# Mutations in an antibody Fv modelled against a copper-binding protein

The target was a copper-binding protein, represented by this sequence: MINTIQAHVIGASRYSMDNGVKGAKVTIMQPSAQDNENQLGNQVSTMSAPYEILDQLHAFAPHMPCPLELDIEFRASGGKATMHVLAARKPSATGGQQQPASNGDKK

The starting Fv, numbered sequentially along each chain, was: VH: QVQLVQSGAEVKKTGSSVKVSCKASGYFSDIYLFHWVRQAPGQALEWMGHFFIFFNQKKYNDKFKGRVTLTVDRSMSTAYMELSSLRSEDTAMYYCKTYAYNGDYWGQGTMVTVSS VL: DIVMTQSPDSLAVSLGERATINCKSSQSLYYPKKKKNLLTWYQQKPGQPPKLLIYWASTRASGVPDRFSGSGSGTDFTLTISSLQAEDVAVYYCQNDLNNTVTFGQGTKVEIK

Structure prediction before any mutation:
Amino acid sequence: MINTIQAHVIGASRYSMDNGVKGAKVTIMQPSAQDNENQLGNQVSTMSAPYEILDQLHAFAPHMPCPLELDIEFRASGGKATMHVLAARKPSATGGQQQPASNGDKK
Amino acid sequence: QVQLVQSGAEVKKTGSSVKVSCKASGYFSDIYLFHWVRQAPGQALEWMGHFFIFFNQKKYNDKFKGRVTLTVDRSMSTAYMELSSLRSEDTAMYYCKTYAYNGDYWGQGTMVTVSS
Amino acid sequence: DIVMTQSPDSLAVSLGERATINCKSSQSLYYPKKKKNLLTWYQQKPGQPPKLLIYWASTRASGVPDRFSGSGSGTDFTLTISSLQAEDVAVYYCQNDLNNTVTFGQGTKVEIK
């Protein structure tokens, strides 16, 4: 299942190891939960992504941290679910509602 | 393995509200995504909305906008769907479902009957 | 919203014969980054919640018998039951899940002839 969400992206990094293993990480922030007295400000989370995600993110780098639309895939690994970023783009006008967009992927 | 257990059947009058619970058992991470789907007797499945818990983001089917409220209690691993201003057309089986590792998991359904 | 239209509304098939159900979407369900069509098939028996059969148009879910297969792409999709069994009597629904918007087809009732 692929889900589209809006998140504040702080940055991303990618790696390419000598053994040919490649990947990336996308870092987001979210406001602290209001009912959690042990947290202040924003909390940071990192999600895995394909090595090529930086090609999609380059245009947004001068504006980070910024809101982006992310396509998220759930993965199962070692008996637990994780999230993986498949794609990133400008947010739609309705923040998660499917609206006509410049990329042609419309509802 | 995940099991979803829903609250029991409800009989309601028009104009009132109903709140259906959906408790997840087993190990569940913060990436819970709960969908709500209903089915009127003899009719097709109809998506009502979802709550992506990790991102604190909700989407509603526009047909229900203003009448459906989705909430969660993370400490109880329980999702809630509240439908207000009930009409006879809201008589249906209400399902919760969630995504996990290797497929979908569905609750057993909650029958809600709305009468005048 | 994406409209999902199934045909036929009902289908009567003799035991051991092929059943074919069509589903058409009002827009393409193709997702380029995965090279997959985001089309799901469900089976629902009376008094039960739906059961996942096929996802990504053609991928059989775990525990689903080989006689169930999905095909198609873009806007046109097919569920095939190659040899109908008595336990296959159910209503079948197609579903899109493109961009977090979920819509179902109206369902196709499969009966034994």
């Amino acid at each position: 299942m692929i889900n589209t969400i809006q998140a504040h992206v702080i940055g991303a990094s990618r790696y390419s190891m000598d053994n040919g293993v490649k990947g990336a990480k996308v870092t987001i922030m979210q406001p602290s939960a209001q009912d959690n007295e042990n947290q202040l400000g924003n909390q940071v989370s990192t999600m895995s992504a394909p090595y090529e995600i930086l090609d999609q993110l380059h245009a947004f780098a001068p504006h980070m941290p910024c809101p982006l639309e992310l396509d998220i895939e759930f993965r199962a690994s070692g008996g637990k679910a994780t999230m993986h970023v498949l794609a990133a783009r400008k947010p739609s006008a309705t923040g998660g509602q499917q609206q006509p967009a410049s990329n042609g992927d419309k509802k | 393995q995940v099991q979803l257990v829903q609250s029991g059947a409800e009989v309601k009058k028009t104009g009132s509200s109903v709140k259906v619970s959906c408790k997840a058992s087993g190990y569940f991470s913060d990436i819970y995504l709960f969908h709500w789907v209903r089915q009127a007797p003899g009719q097709a499945l109809e998506w009502m909305g979802h709550f992506f818990i990790f991102f604190n983001q909700k989407k509603y089917n526009d047909k229900f906008k203003g009448r459906v409220t989705l909430t969660v209690d993370r400490s109880m691993s329980t999702a809630y769907m509240e439908l207000s201003s009930l009409r006879s057309e809201d008589t249906a089986m209400y399902y919760c479902k969630t995504y996990a590792y290797n497929g979908d998991y569905w609750g057993q359904g909650t029958m809600v009957t709305v009468s005048s | 919203d994406i409209v999902m239209t199934q045909s036929p509304d009902s289908l009567a098939v003799s035991l051991g014969e092929r059943a074919t159900i069509n589903c058409k979407s009002s827009q393409s369900l193709y997702y380029p980054k995965k090279k997959k069509n985001l089309l799901t098939w469900y089976q629902q028996k009376p008094g039960q919640p739906p059961k996942l059969l096929i996802y990504w148009a053609s991928t059989r879910a775990s525990g689903v018998p080989d006689r169930f297969s999905g095909s198609g792409s873009g806007t046109d999709f097919t569920l095939t039951i190659s040899s109908l069994q008595a336990e296959d009597v159910a209503v079948y629904y197609c579903q899109n899940d493109l961009n977090n918007t979920v819509t179902f087809g109206q369902g196709t009732k499969v009966e034994i002839k």

All structures and binding outcomes described here were predicted computationally rather than measured.

## Light-chain K33Y

Light-chain K33, in CDR-L1, lay against target A87. Replacing it with tyrosine strengthened the modelled interaction, and the mutant became the parent sequence. Y33 kept the A87 contact and also reached Q56 in a target helix, so a broad ring probably covered this surface better than a flexible, charged side chain.

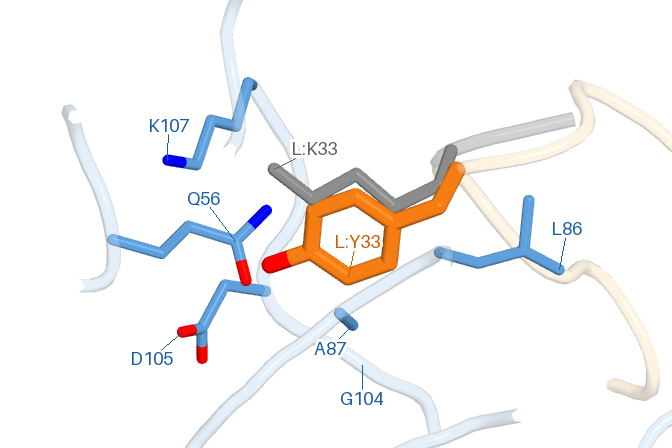
Light-chain K33Y near target Q56, L86 and A87, with the old side chain in gray, the new one in orange and target residues in blue. The close-ups each come from a single predicted structure, whose polar contacts are dashed; the text follows the consensus of the predictions, so the two can differ.

## Heavy-chain Y101L

In CDR-H3, heavy-chain Y101 touched target R75, A76 and G79 to A81, and hydrogen-bonded to the G79 backbone. With leucine here, the modelled interaction was essentially unchanged, and the parent sequence stayed. L101 retained only A76, K80 and A81, suggesting that nonpolar packing mattered more than the hydrogen bond.

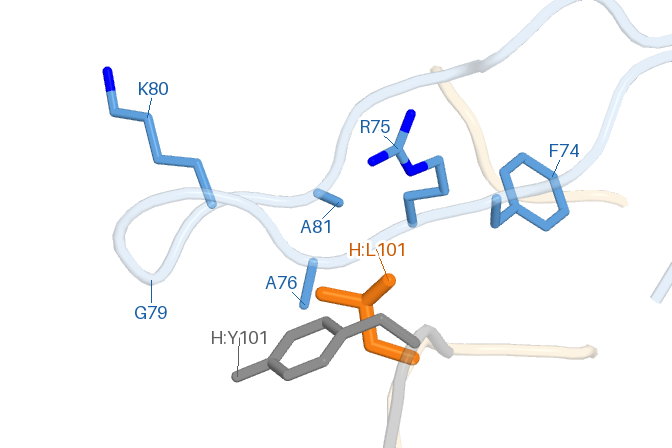
Heavy-chain Y101L beside target A76, G79, K80 and A81.

## Heavy-chain F52I

Heavy-chain F52, in CDR-H2, rested on target N3, I5, F74 and M83. Isoleucine made little difference to the modelled interaction and was not adopted. I52 touched only N3, so the ring's wider hydrophobic contacts appeared dispensable.

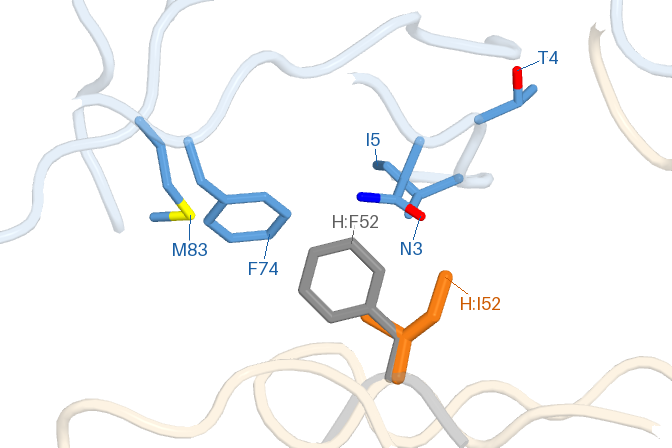
Heavy-chain F52I with target N3, I5, F74 and M83.

## Heavy-chain Y99F

This mutation removed the hydroxyl from heavy-chain Y99, a CDR-H3 residue touching target M1. The modelled interaction held level, leaving the parent sequence in place. F99 met target F74 instead, and heavy-chain Y101 lost its hydrogen bond, changes that may have offset one another.

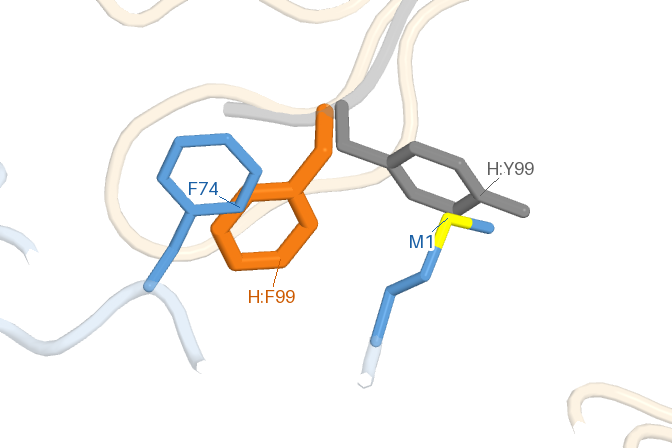
Heavy-chain Y99F with target M1 and F74.

## Heavy-chain F52W

Tryptophan enlarged the ring that heavy-chain F52 presented to target N3, I5, F74 and M83. The modelled interaction became neither stronger nor weaker, and phenylalanine stayed. W52 kept those partners and added target I72. Together with the isoleucine result, this suggested a position tolerant of different hydrophobic sizes.

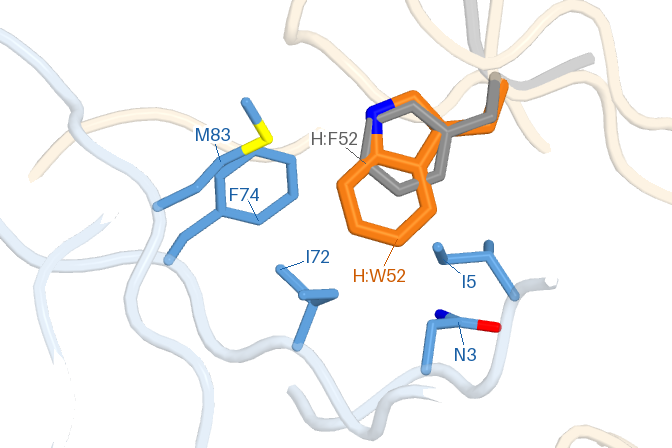
Heavy-chain F52W among target N3, I5, I72, F74 and M83.

## Light-chain Y30E

Light-chain Y30, which had no consistent contact with the target, was changed to glutamate. A weaker modelled interaction followed, and the mutant was discarded. E30 made no lasting contact either, but the Fv moved and light-chain K34 lost its packing against target E73. The effect may have been indirect, through the shape of CDR-L1.

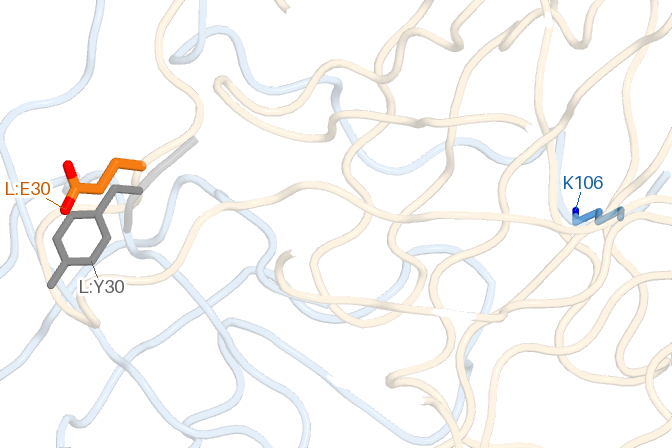
Light-chain Y30E with target K106.

## Heavy-chain F54Y with light-chain Y31F and D97N

Heavy-chain F54 lay against target S45 and M83, with its backbone hydrogen-bonded to Q30. Light-chain Y31 touched target I2, D71 and L86 and hydrogen-bonded to D71, while light-chain D97 grazed M1 and I2. Changing them to tyrosine, phenylalanine and asparagine, respectively, weakened the modelled interaction, so none was kept.

Y54 gained a hydrogen bond to target S45, and N97 one to the I2 backbone. F31 preserved the packing but had no hydroxyl to offer D71. That loss may have outweighed the gains, although it was not tested alone.

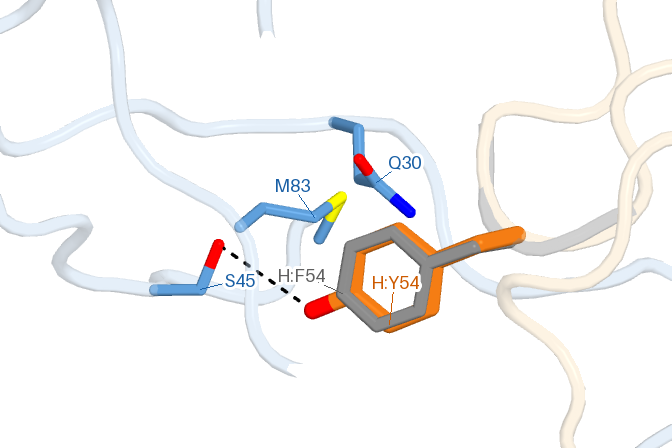
Heavy-chain F54Y beside target Q30, S45 and M83.

## Heavy-chain I31K, Y32M and F52I

In CDR-H1 of the parent sequence, heavy-chain I31 made no persistent contact and Y32 only brushed target F74. Heavy-chain F52 covered target N3, I5, F74 and M83. With lysine, methionine and isoleucine at these respective positions, the modelled interaction grew stronger, and all three were carried forward.

K31 reached target A81 and M83, plausibly through the hydrocarbon part of its side chain. M32 had no stable partner, and I52 touched only N3. As the Fv resettled, heavy-chain L33 met target F74 and heavy-chain F55 met I72. F52I had been neutral alone, so the gain probably depended on the CDR-H1 mutations or on the combination.

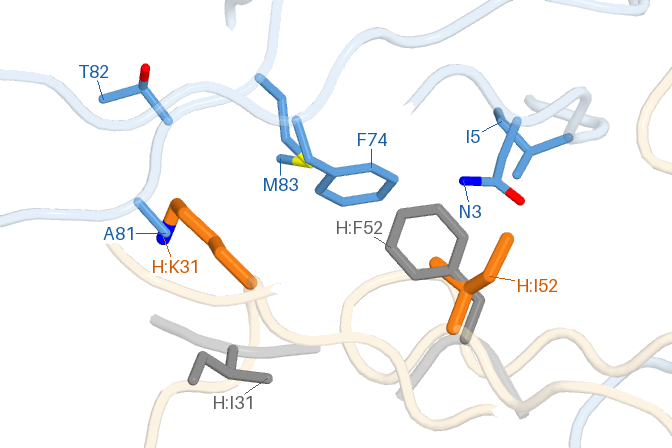
Heavy-chain F52I and I31K with target N3, I5, F74, A81 and M83.

## Heavy-chain L33M, I52F and Y99I

These mutations replaced heavy-chain L33, which touched target F74, I52, which touched N3, and Y99, which touched M1 and F74. The mutant's modelled interaction was weaker, and it was set aside. F52 recovered its former contacts, but M33 moved to N3, I99 kept only M1, and heavy-chain F55 lost target I72. Restoring the ring apparently could not make up for the other changes.

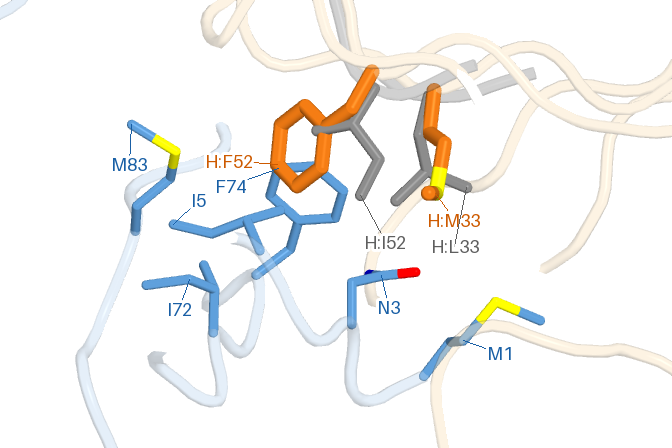
Heavy-chain I52F and L33M near target N3, I5, F74 and M83.

## Light-chain Y31T and L38F

Both light-chain residues contacted target I2, and Y31 also lay against L86 and hydrogen-bonded to D71. Threonine at 31 with phenylalanine at 38 made the modelled interaction much weaker, and the parent sequence was retained. F38 still met I2, but T31 scarcely reached it and lost the other partners. Threonine was probably too short to replace the tyrosine, though the bulkier F38 could also have contributed.

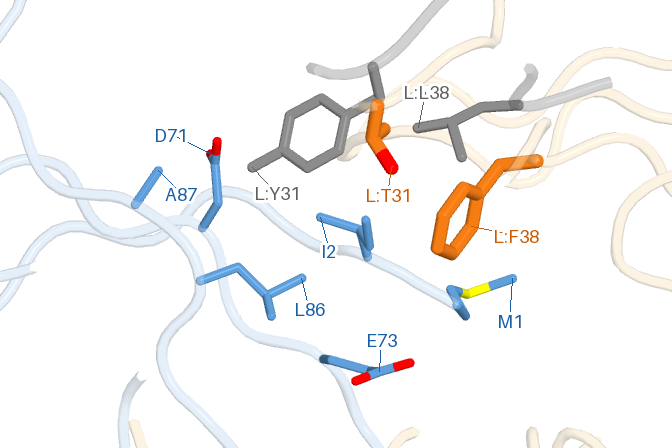
Light-chain Y31T and L38F with target I2, D71 and L86.

## Heavy-chain A100F and Y101L

Heavy-chain A100 had no regular target partner, while Y101 now touched target A76, G79 and K80. Phenylalanine and leucine in their places strengthened the modelled interaction, and this mutant became the parent sequence. Both new residues contacted target A81, and L101 also met A76 and K80. Because Y101L had been neutral in an earlier background, the added nonpolar surface of F100 was a likely contributor, perhaps in concert with the leucine.

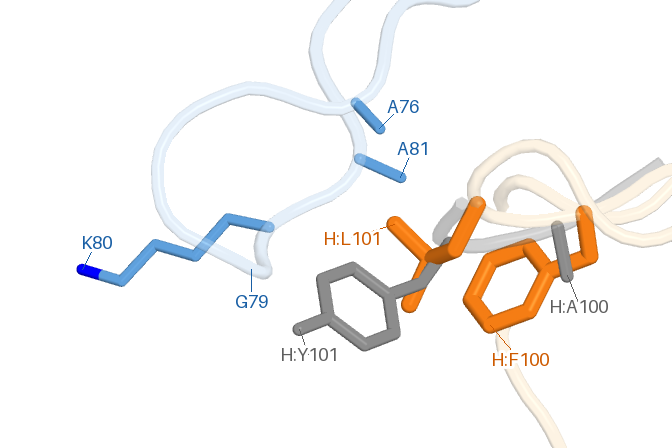
Heavy-chain Y101L and A100F beside target A76, G79, K80 and A81.

## Heavy-chain L33H and N102F with light-chain Y33S

Heavy-chain L33 and N102 made only marginal contact with target N3 and A76, respectively, whereas light-chain Y33 spanned Q56, L86 and A87. Once they became histidine, phenylalanine and serine, the modelled interaction weakened sharply, and the mutant was dropped. H33 hydrogen-bonded to N3 and touched F74, and F102 met A76, but S33 merely skimmed L86. Losing the tyrosine was the likeliest cause, given its earlier benefit alone.

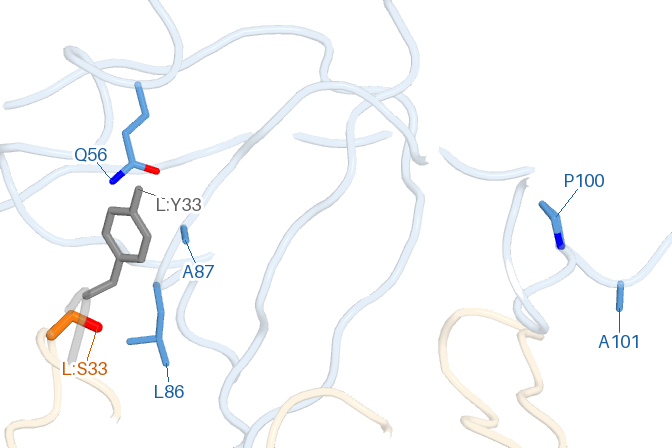
Light-chain Y33S near target Q56, L86 and A87.

## Heavy-chain K31L and F100Y with light-chain L98Y

Heavy-chain K31 lay along target F74, A81 and M83, heavy-chain F100 touched A81, and light-chain L98 had no enduring contact. Leucine at the first position and tyrosine at the other two left the modelled interaction much as it was, and none was adopted. L31 kept A81 and M83, Y100 kept A81, and Y98 remained unengaged. The lysine's charge therefore seemed inessential.

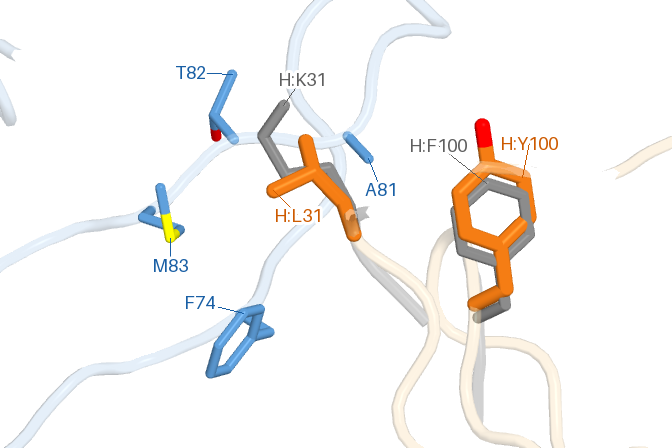
Heavy-chain K31L and F100Y with target F74, A81 and M83.

## Heavy-chain F100Y and light-chain L38I

Here tyrosine replaced heavy-chain F100, against target A81, and isoleucine replaced light-chain L38, against target I2. No appreciable change in the modelled interaction resulted, so the parent sequence stood. Y100 again met A81, suggesting that either ring would serve. The fainter contact of I38 with I2, and the loss of light-chain Y33's contact with target L86, were apparently tolerated.

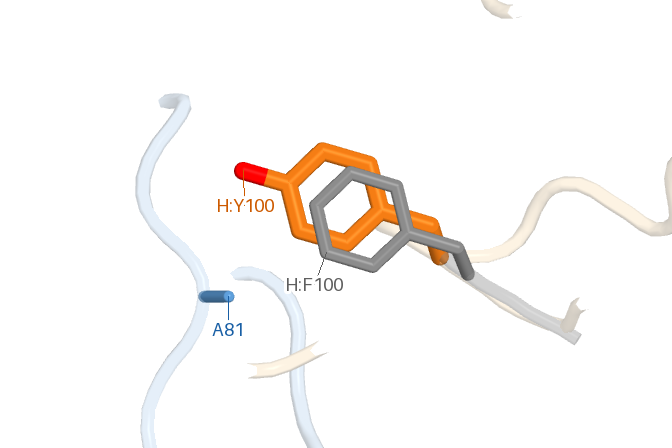
Heavy-chain F100Y beside target A81.

## Heavy-chain K97Y

Heavy-chain K97, at the base of CDR-H3, made no sustained contact with the target. The modelled interaction was about as strong with tyrosine, and lysine was retained. Y97 likewise found no partner, which probably explained the lack of effect.

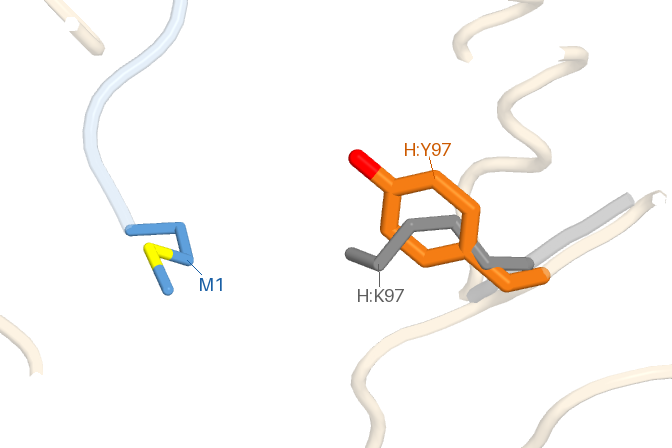
Heavy-chain K97Y with target M1.

## Heavy-chain F55S and N102V with light-chain L38A

Heavy-chain F55 nestled among target I5, I28, Q30, I72 and M83. Heavy-chain N102 grazed A76, and light-chain L38 touched I2. Substituting serine, valine and alanine, respectively, greatly weakened the modelled interaction, and the mutant was rejected.

S55 kept only I5, while V102 and A38 had no reliable contacts. Heavy-chain I52 and F54 also came against target I5, but a small polar residue probably left the hydrophobic patch poorly filled. The uncovering of I2 may have added to the loss.

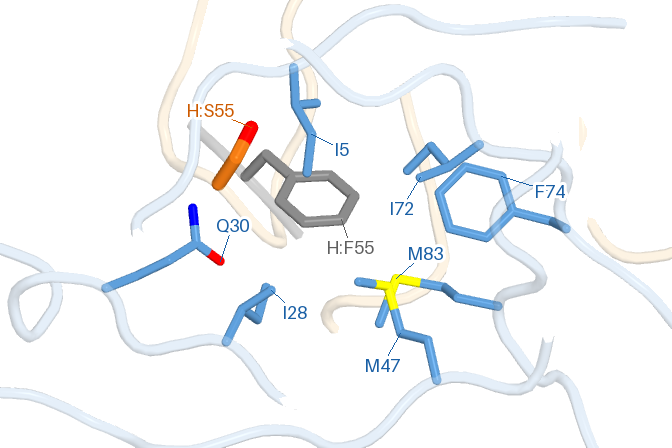
Heavy-chain F55S with target I5, I28, Q30, I72 and M83.

## Heavy-chain L101R with light-chain Y31K and N100E

Charged residues replaced heavy-chain L101, which met target A76, K80 and A81, light-chain Y31, which engaged I2, D71 and L86, and light-chain N100, which hydrogen-bonded to the T4 backbone. The modelled interaction became weaker, and the parent sequence was kept.

R101 retained only A76, and E100 hardly reached T4. K31 made no stable contact, even with the oppositely charged D71. Heavy-chain Y27 picked up target K80 and A81, but apparently did not compensate for the lost packing and hydrogen bonds.

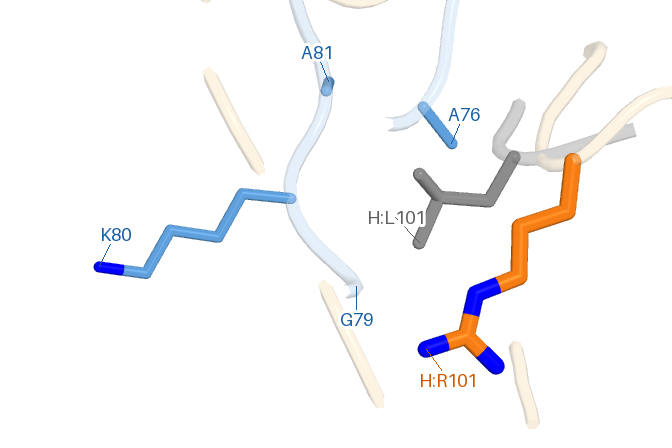
Heavy-chain L101R near target A76, G79, K80 and A81.

## Heavy-chain L33V

Heavy-chain L33, in only glancing contact with target N3, was shortened to valine. This made the modelled interaction stronger, and the mutation was kept. V33 sat against target F74, and the Fv reoriented. Heavy-chain H50 hydrogen-bonded to target Q98, while heavy-chain F51 and N56 engaged target A101, the latter through a backbone hydrogen bond. The compact side chain may have allowed a better overall fit.

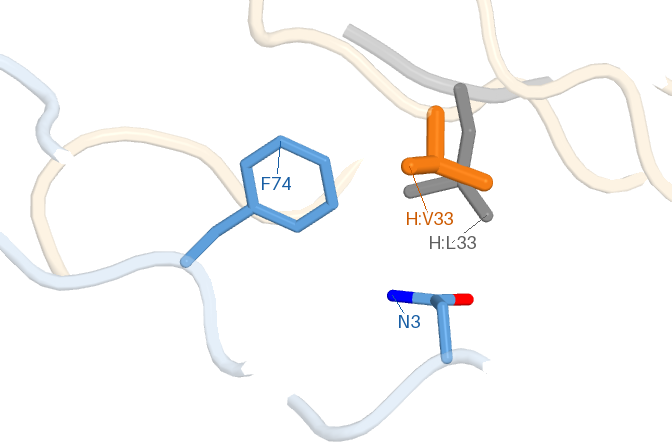
Heavy-chain L33V with target N3 and F74.

## The resulting Fv and the target's preferences

The best design combined heavy-chain I31K, Y32M, L33V, F52I, A100F and Y101L with light-chain K33Y. Its modelled interaction was much stronger than that of the starting Fv, and its interface was predicted with confidence.

Its sequence was: VH: QVQLVQSGAEVKKTGSSVKVSCKASGYFSDKMVFHWVRQAPGQALEWMGHFIIFFNQKKYNDKFKGRVTLTVDRSMSTAYMELSSLRSEDTAMYYCKTYFLNGDYWGQGTMVTVSS VL: DIVMTQSPDSLAVSLGERATINCKSSQSLYYPYKKKNLLTWYQQKPGQPPKLLIYWASTRASGVPDRFSGSGSGTDFTLTISSLQAEDVAVYYCQNDLNNTVTFGQGTKVEIK

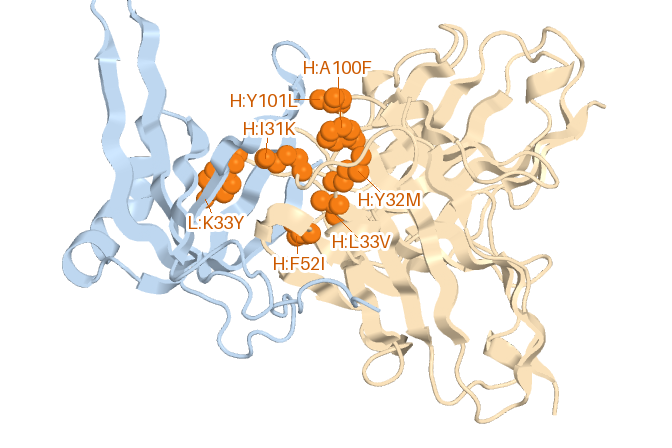
The final complex, with the target in pale blue, the Fv in pale orange and side chains that differ from the start as orange spheres.

The predictions favored nonpolar coverage of the target's strands. Heavy-chain F55 occupied the patch formed by target I5, I28, I72 and M83, with heavy-chain F54 alongside. Around target F74, A76 and A81, the favored heavy-chain arrangement was valine at 33, lysine or leucine at 31, an aromatic ring at 100 and leucine at 101. Heavy-chain position 52 accepted several hydrophobic sizes. CDR-H2 also contacted the target loop at Q98 to A101, although the value of those contacts was not tested separately.

On the light chain, the predictions favored tyrosine at 33 over target Q56, L86 and A87, and tyrosine at 31 to cover I2 and hydrogen-bond to D71. Nearby, light-chain K34 formed a salt bridge with target E73, and leucine or isoleucine at light-chain 38 sufficed beside I2.

The predictions argued against small or charged replacements for heavy-chain F55 and light-chain Y31 and Y33, and against removing the Y31 hydroxyl, though most of this evidence came from combined mutations. Glutamate at light-chain 30 was also disfavored, despite making no steady contact. New hydrogen bonds elsewhere did not rescue mutants that had lost the interactions of these aromatic residues.